The target, an AraC effector-binding domain-containing protein from Phytophthora (possibly just one domain of it): MSECDAVAGAAVEAAGKPPVVKSLPEVRVVTLRAVIPNYRAQRALWDQVLAFTRSQGLAIAGPCLAIYYDQGYKEKDVDAEVCLPIAKDAKVNKDAASTSSIRDRVLSAVPRAASAVHLGSYDALNPTYTKLYEWIGKELLQPNAPVREVYLCMNPEDASEESFVTEIQQPVA

The starting design, a 66-residue minibinder with three helices: DIYFALLYAIMQLQANYKVTDSDYNRLKEALEKFDSGEFDIEEFKKEFRKVLEEVREREEKEKKEQ

A model of the two together, with the target as the first chain:
């Protein structure tokens, strides 16, 4: 069983259950944050951080994620930060980072985050967001930081939307 | 968005295997051809699998030589 198959199996189990509250670890990331015309324009941000990471000889150390800073869905002018995890002790050339909008930073640990797992295409994410925020309201939890989309798995041998696993993480007080 | 999903597959390949600049450029070019409409999804998958097989074979050979 591949690592992706194991993640997909766990995701199917999780998707059939209510959201959960969990802690999130501190993670070191190479990031780029920008206000982009729409969500699709993220691809330019991902291209840039990936090119930078490769230029520095850095290995990707975990699932990538996006942070959305707006409150709620926006059709235009989306404030998004794309994040590539790197090893805690990785060496990054500070001059190269400082001459671009790309940052080497640490996402602080989050004591409590409401988490929902989405299985399938990104086009079908809206119902999962709805379920998560309805649950947050029912549990009387208070969002206190930007939401994260964590892209847990795609089968690298079958680049197919049906195997996508995305975790939506909403930090809460 | 299918484009992001395919880009993510390339990133995940790099997380699991040693990907040379040549491997990366082939995958990135295939992605650009998909985005432009020159490739359909099956043509992209074919190129992706080809690179993946080459990367896996290269790593297996290196393991045996160690």
């Amino acid at each position: 069983m591949s690592e992706c198959d194991a993640v997909a199996g766990a995701a199917v189990e999780a998707a059939g259950k209510p959201p959960v509250v969990k802690s999130l670890p501190e993670v070191r990331v190479v990031t780029l944050r920008a206000v982009i015309p729409n969500y699709r324009a993220q691809r330019a941000l991902w291209d840039q951080v990936l090119a930078f990471t490769r230029s520095q000889g850095l290995a990707i150390a975990g699932p990538c994620l996006a942070i959305y800073y707006d409150q709620g869905y926006k059709e235009k002018d989306v404030d998004a930060e794309v994040c590539l995890p790197i090893a805690k002790d990785a060496k990054v050339n500070k001059d190269a980072a400082s001459t671009s909008s790309i940052r080497d930073r640490v996402l602080s640990a989050v004591p409590r985050a409401a988490s929902a797992v989405h299985l399938g295409s990104y086009d079908a994410l809206n119902p999962t967001y709805t379920k998560l925020y309805e649950w947050i309201g029912k549990e009387l939890l208070q969002p206190n930081a930007p939401v994260r989309e964590v892209y847990l798995c795609m089968n690298p041998e079958d680049a197919s939307e049906e195997s996508f696993v995305t975790e939506i993480q909403q930090p809460v007080a | 968005d299918i484009y992001f999903a395919l880009l993510y597959a390339i990133m995940q390949l790099q997380a699991n295997y040693k990907v040379t600049d040549s491997d990366y450029n082939r995958l990135k070019e295939a992605l650009e051809k998909f985005d432009s409409g020159e490739f359909d999804i099956e043509e992209f998958k074919k190129e992706f699998r080809k690179v993946l097989e080459e990367v896996r074979e290269r790593e297996e050979k290196e393991k045996k030589e160690q």

The site on the target has a hydrophobic patch that includes Trp46, Leu50, Ile60 and Cys64, with more nonpolar surface on the loop residues Tyr122, Met154, Pro156 and Phe164. Its charged residues include Arg40, Arg43, Asp47, Arg54 and Glu157. All structures and binding effects here are computed predictions, not measurements. Each candidate is made from the best design so far, called the parent sequence, and compared with it. The starting design cannot be placed reliably on the target.

Candidate 1. What consequence do valine in place of Ala9 and valine in place of Ile41 have for binding?

Result: Essentially none is predicted, and neither change is kept. Position 9 in helix 1 grows and position 41 in helix 3 shrinks, but the binder still has no dependable pose from which to read contacts.

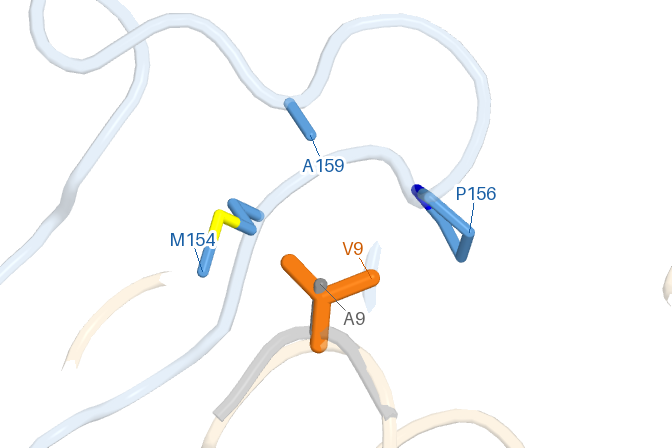
Valine in place of Ala9 near target Met154, Pro156 and Ala159, with the old side chain gray, the new one orange and target residues blue. Only one of the repeated predictions is pictured each time, with dashes for its possible hydrogen bonds; the description keeps to bonds found in a majority of the models.

Candidate 2. Is binding worse or better with aspartate in place of Arg56?

Result: Neither; predicted binding is about the same, and the parent sequence stays. Reversing this charge in helix 3 leaves the binder's placement unresolved.

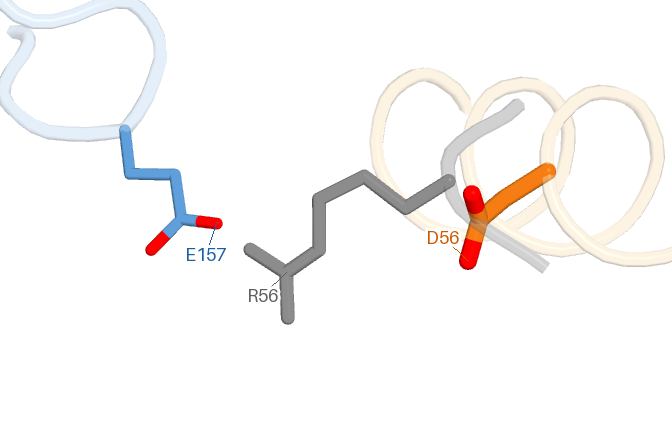
Aspartate in place of Arg56, with target Glu157.

Candidate 3. Would you expect serine in place of Ala15 to help this binder engage the target?

Result: Yes, it is predicted to help, and Ser15 is carried forward. The binder now takes a credible pose, with this helix 1 serine against target Ile60. Serine adds a hydroxyl with little bulk, which may suit the exposed backbone of that target loop.

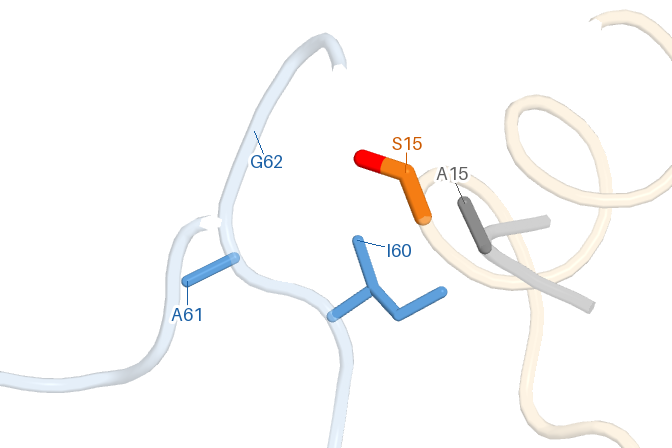
Serine in place of Ala15, beside target Ile60, Ala61 and Gly62.

Candidate 4. Does glycine in place of Lys45 hurt or help binding?

Result: It hurts predicted binding, so Lys45 stays. From helix 3, the lysine lies against target Pro156, Glu157 and Ala159 and hydrogen-bonds to the Glu157 backbone. With glycine the pose becomes uncertain, probably because those side-chain contacts vanish and the helix is more flexible.

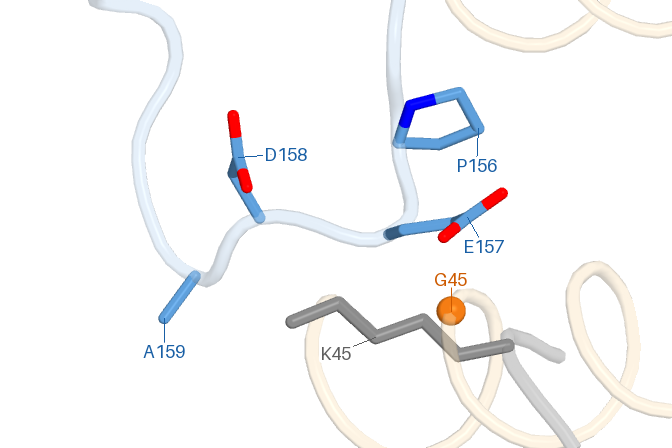
Glycine in place of Lys45, by the target loop from Pro156 to Ala159.

Candidate 5. What do alanine in place of Ile2 and serine in place of Tyr3 do to binding?

Result: Predicted binding becomes weaker, and both are dropped. Early in helix 1, Ile2 rests on target Phe164 and Tyr3 on target Arg43. The smaller replacements only graze target Glu161 and Arg43, respectively, and binder Phe4 loses target Arg40 and Trp46. New contacts elsewhere on the helix apparently do not compensate.

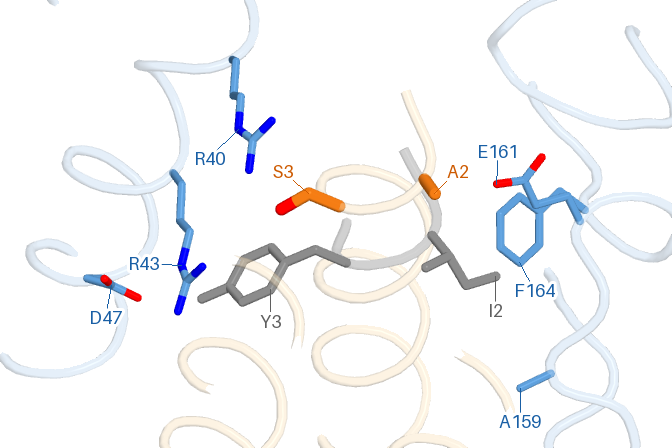
Alanine in place of Ile2 and serine in place of Tyr3, with target Arg43, Glu161 and Phe164.

Candidate 6. Is binding worse or better with methionine in place of Tyr24 and threonine in place of Arg56?

Result: Worse in the model, so the parent sequence stands. Tyr24 in helix 2 leans on target Arg54, whereas Arg56 just brushes target Met1 and Ser2. The candidate has no reliable pose. Losing the ring is a plausible cause, though the two changes are not separated.

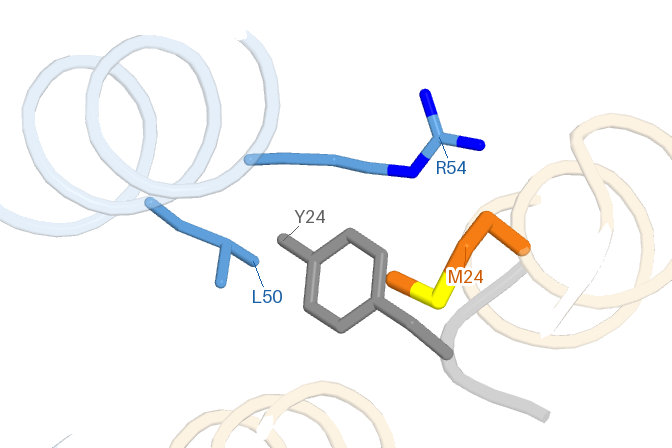
Methionine in place of Tyr24, near target Leu50 and Arg54.

Candidate 7. Would you expect glutamine in place of Phe4 and tyrosine in place of Ala9 to help engagement?

Result: No, they are expected to hinder it and are set aside. Phe4 nestles among target Arg40, Gln42, Arg43 and Trp46, while glutamine scarcely reaches Gln42 and Trp46. Tyr9 gains target Ala159, Phe164 and a hydrogen bond to the Ser160 backbone, but both it and binder Lys45 lose target Pro156. The lost packing seems to outweigh the gains.

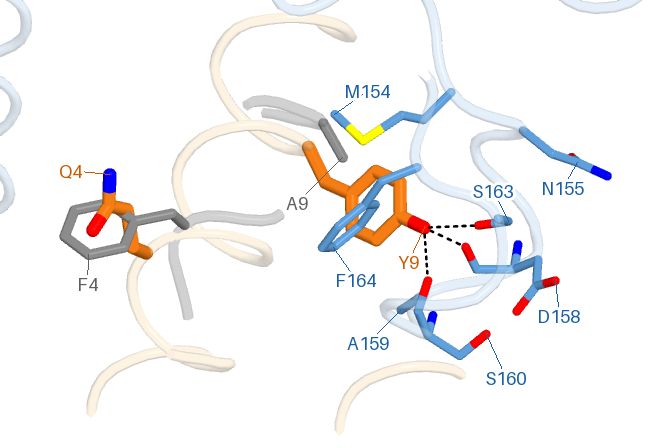
Glutamine in place of Phe4 and tyrosine in place of Ala9, with target Met154, Ala159, Ser160 and Phe164.

Candidate 8. Can you say whether alanine in place of Met11 and leucine in place of Phe48 hurt or help binding?

Result: They hurt in the prediction and are discarded. Met11 reaches from helix 1 to target Trp46, Leu50, Ile60 and Cys64, whereas alanine only skims the last two. Position 48 in helix 3 touches target Pro156 either way, so the uncovered hydrophobic patch is the likelier cause.

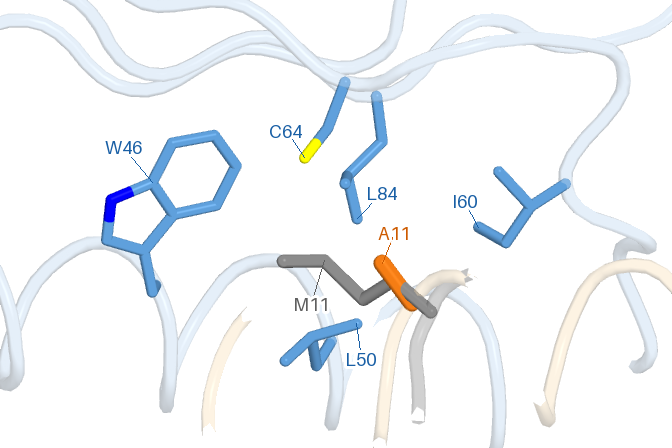
Alanine in place of Met11, facing target Trp46, Leu50, Ile60, Cys64 and Leu84.

Candidate 9. What consequence do leucine in place of Met11 and alanine in place of Tyr24 have for binding?

Result: Modelled binding is about unchanged, and the parent sequence stays. Leu11 keeps target Trp46 and Leu50 but loses Ile60 and Cys64, and Ala24 hardly reaches target Arg54. The binder shifts, and new contacts, including a hydrogen bond from its Tyr8 to target Gln42, may offset the losses. A ring at position 24 thus appears dispensable in this setting.

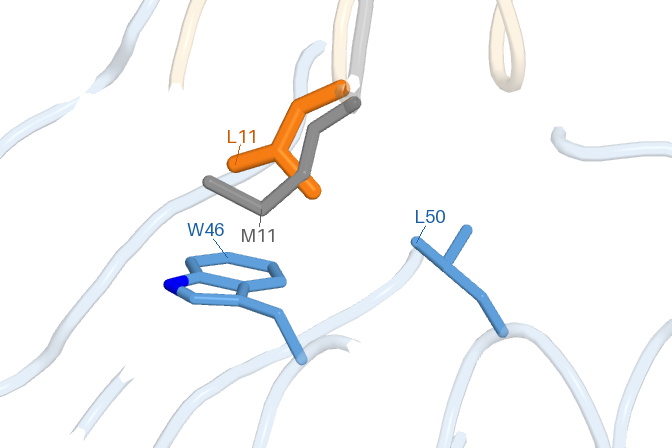
Leucine in place of Met11 near target Trp46 and Leu50, with the old binder laid onto the new pose.

Candidate 10. Is binding worse or better with leucine in place of Tyr3 and lysine in place of Leu7?

Result: Far worse, as computed, and neither is kept. In the parent sequence Tyr3 meets target Arg43 and Leu7 meets target Trp46, but the candidate cannot be placed with confidence. A charge beside the hydrophobic patch is probably costly, and losing the tyrosine may contribute.

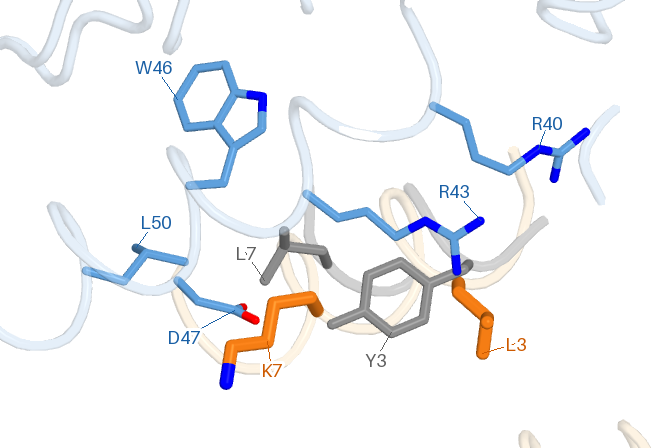
Leucine in place of Tyr3 and lysine in place of Leu7, near target Arg43, Trp46 and Leu50.

Candidate 11. Would you expect isoleucine in place of Met11 and asparagine in place of Gln14 to help engagement?

Result: Yes, they are predicted to help, and both enter the parent sequence. Ile11 keeps target Trp46, Leu50, Ile60 and Cys64 and adds Leu84. One helical turn along, Asn14 preserves glutamine's hydrogen bond to target Arg54 and its contact with Ile60. The branched isoleucine may fit the patch more snugly, although the shorter amide could also matter.

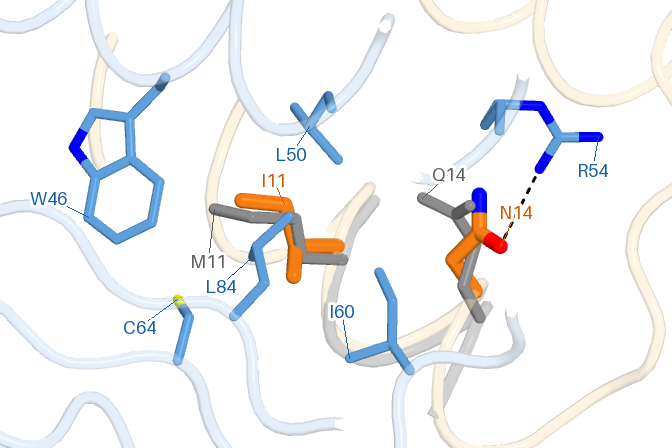
Isoleucine in place of Met11 and asparagine in place of Gln14, with target Trp46, Arg54, Ile60 and Leu84.

Candidate 12. Do arginine in place of Gln12 and glutamine in place of Glu42 hurt or help binding?

Result: They hurt predicted binding badly and are rejected. Gln12 in helix 1 hydrogen-bonds to the backbone of target Met154, while arginine merely brushes target Glu3. Position 42 in helix 3 gives up a faint contact with target Ala159. Binder Ser15 also loses hydrogen bonds to the backbone of target Ile60 and Gly62, suggesting that helix 1 is less well seated.

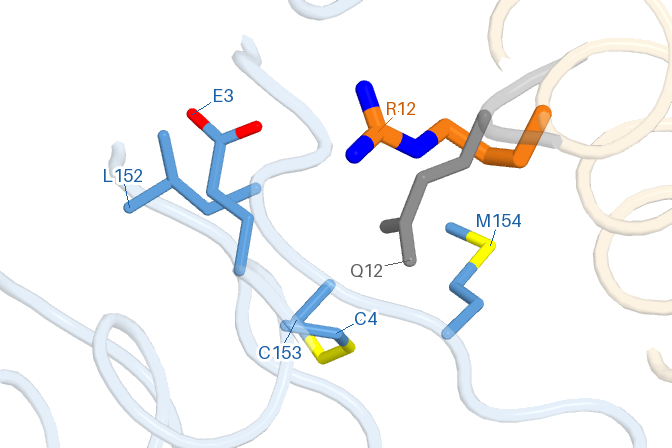
Arginine in place of Gln12, near target Glu3, Cys153 and Met154.

Candidate 13. What consequence does alanine in place of Ile41 have for binding?

Result: Computed binding becomes weaker, so Ile41 stays. Neither residue touches the target steadily, so direct contacts do not explain this. The smaller side chain may loosen the binder's own packing, which could account for its Ser15 losing the hydrogen bond to target Gly62.

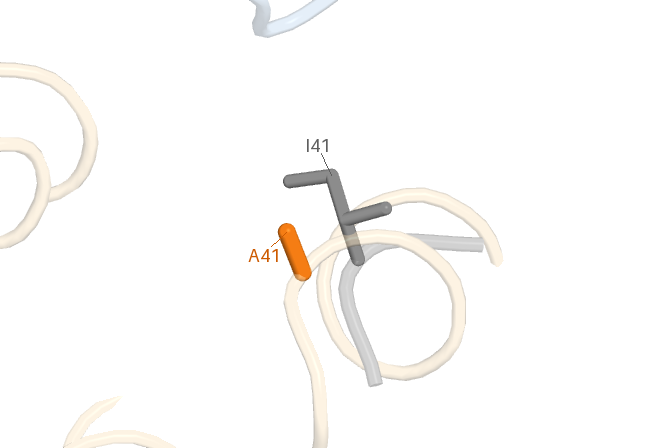
Alanine in place of Ile41, with no target residue close enough to draw.

Candidate 14. Is binding worse or better with phenylalanine in place of Leu7 and arginine in place of Tyr17?

Result: Much worse in the model, and both are dropped. Phe7 keeps target Trp46 and adds Leu50, while loop position 17 loses a glancing contact with target Glu3. The hydrogen bond from binder Ser15 to target Gly62 disappears. The larger ring might nudge helix 1 out of position, but the contacts do not explain so large a loss.

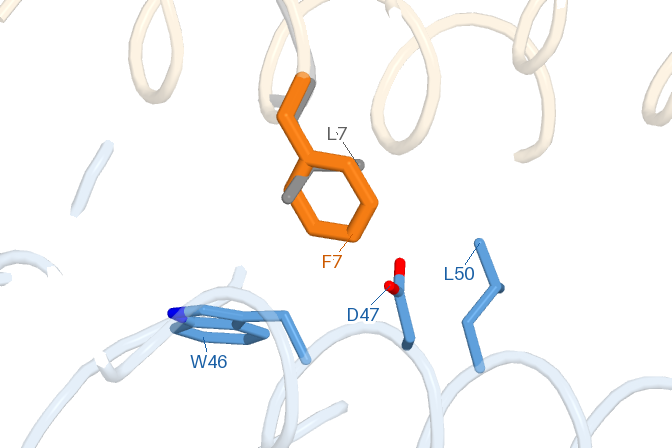
Phenylalanine in place of Leu7, beside target Trp46, Asp47 and Leu50.

Candidate 15. Would you expect asparagine in place of Asp21 and glutamine in place of Arg49 to help engagement?

Result: No, predicted engagement seems unaffected, and the parent sequence stands. In helix 2, position 21 trades its salt bridge with target Arg54 for a hydrogen bond. In helix 3, Gln49 settles against target Glu157, which arginine only grazes here. Neutral polar groups appear to be adequate substitutes.

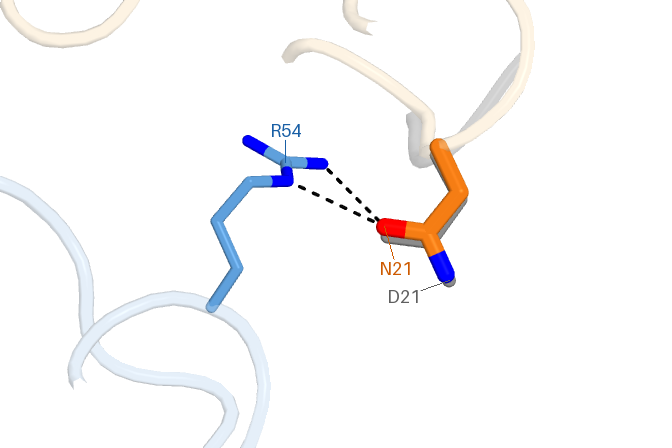
Asparagine in place of Asp21, with target Arg54.

Candidate 16. Can you say whether leucine in place of Ile2 and phenylalanine in place of Tyr24 hurt or help binding?

Result: They help predicted binding, and both are carried forward. Leu2 keeps target Glu161 and also reaches Phe164, while Phe24 keeps target Arg54 and adds Leu50. Each extends nonpolar contact, a plausible reason for the gain, though neither can be credited alone.

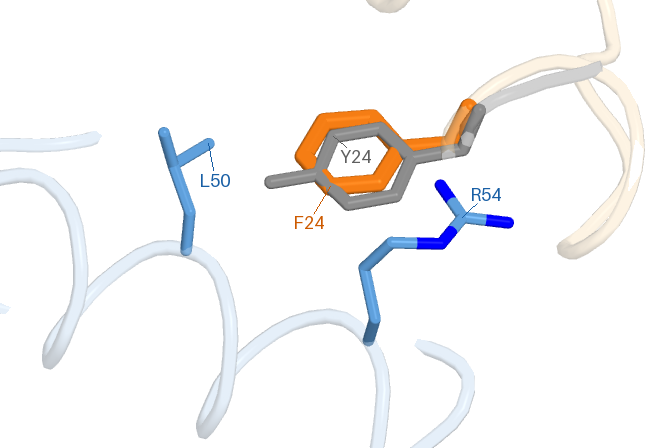
Phenylalanine in place of Tyr24, near target Leu50 and Arg54.

Candidate 17. What do serine in place of Tyr3 and proline in place of Ala5 do to binding?

Result: Predicted binding becomes far weaker, and neither is kept. Ser3 scarcely meets target Arg43, and position 5 keeps target Phe164 but exchanges Tyr122 for Glu161. The binder shifts, separating its Tyr8 from target Trp46 and breaking the salt bridge from its Asp1 to target Arg40. Proline lacks a backbone amide hydrogen and may distort helix 1, compounding the loss of the tyrosine.

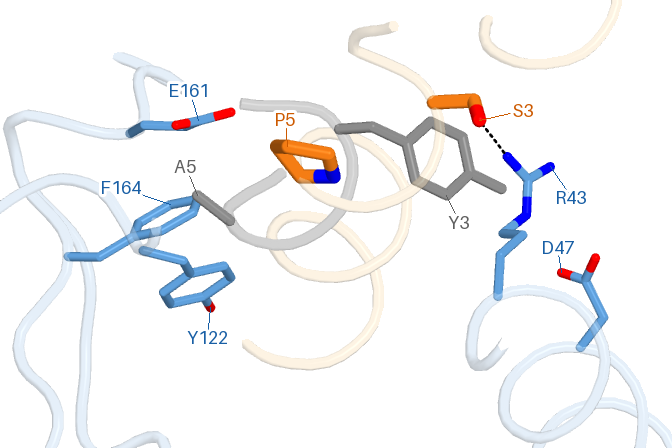
Serine in place of Tyr3 and proline in place of Ala5, with target Arg43, Tyr122, Glu161 and Phe164.

Candidate 18. Is binding worse or better with serine in place of Tyr3 and phenylalanine in place of Tyr8?

Result: Worse, as modelled, so both tyrosines stay. Phe8 touches the same target residues as Tyr8: Trp46, Cys64, Tyr122, Tyr151 and Met154. Ser3 replaces ring packing on target Arg43 with a hydrogen bond, and salt bridges to target Arg40 and Glu157 are lost. Every candidate lacking Tyr3 fares worse, which suggests that its ring matters, but none changes it alone.

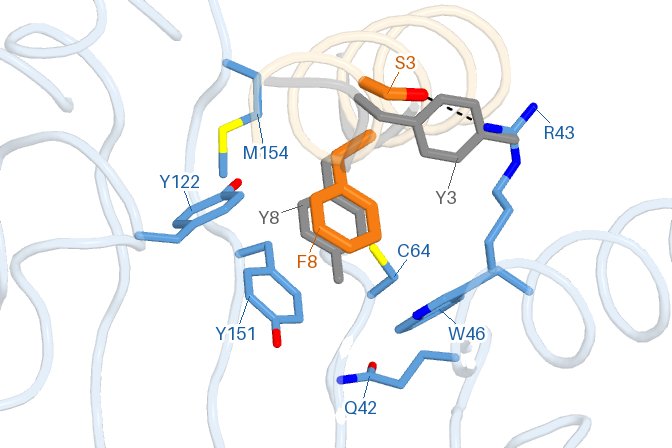
Serine in place of Tyr3 and phenylalanine in place of Tyr8, with target Arg43, Trp46, Tyr122 and Tyr151.

Candidate 19. Would you expect valine in place of Ala9 and proline in place of Lys45 to help engagement?

Result: No, they are predicted to hinder it severely and are discarded. Ala9 sits against target Met154 and Pro156, and Lys45 against target Pro156 and Glu157. After the changes no trustworthy pose remains. Proline probably disrupts helix 3, and valine may crowd the target loop. Valine's apparent harmlessness in candidate 1 says little, since that parent sequence had no settled pose to lose.

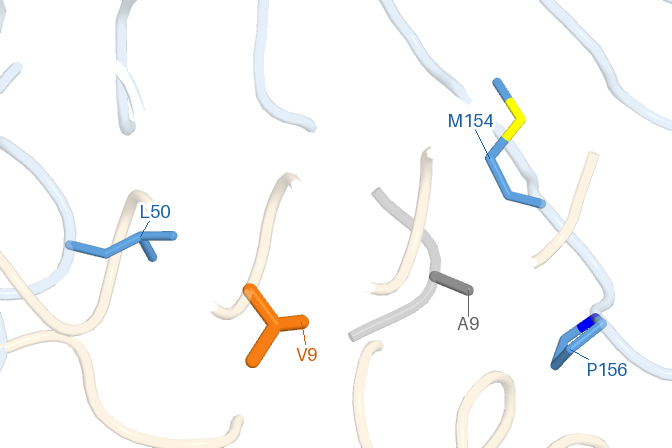
Valine in place of Ala9 with target Leu50, Met154 and Pro156, the candidate laid onto the earlier design's pose.

The best design is candidate 16, which carries Leu2, Ile11, Asn14, Ser15 and Phe24. Its interface is confidently modelled, and its predicted binding is far better than that of the starting design.

Its sequence: DLYFALLYAIIQLNSNYKVTDSDFNRLKEALEKFDSGEFDIEEFKKEFRKVLEEVREREEKEKKEQ

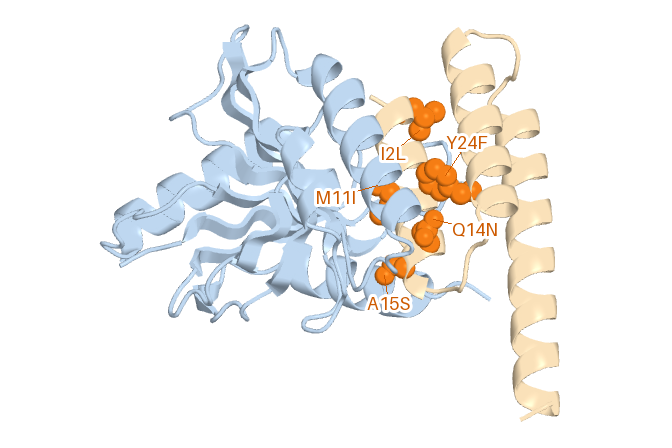
The final complex, with the target pale blue, the binder pale orange and side chains that differ from the start as orange spheres.

The predictions favor a binder whose first helix carries most of the interface. Aromatic residues at binder positions 4 and 8, leucine at 7 and isoleucine at 11 surround target Trp46, with the isoleucine extending to Leu84. Binder Leu2 and Tyr3 cover target Phe164 and Arg43, and small alanines at 5 and 9 fit against the target's loops. Farther along, neutral polar side chains are favored: binder Gln12 and Ser15 hydrogen-bond to the target's backbone, and Asn14 to target Arg54.

The other helices lend support, with binder Phe24 on target Leu50 and Arg54, and binder Lys45 and Phe48 on target Pro156. The charges at binder positions 21 and 49 seem replaceable, while position 41 appears to need some hydrophobic bulk despite making no steady target contact. Bearing in mind that most changes come in pairs, the predictions argue against stripping bulk from positions 3, 4 and 11, placing a positive charge at 7 or 12, and putting proline at 5 or 45 or glycine at 45.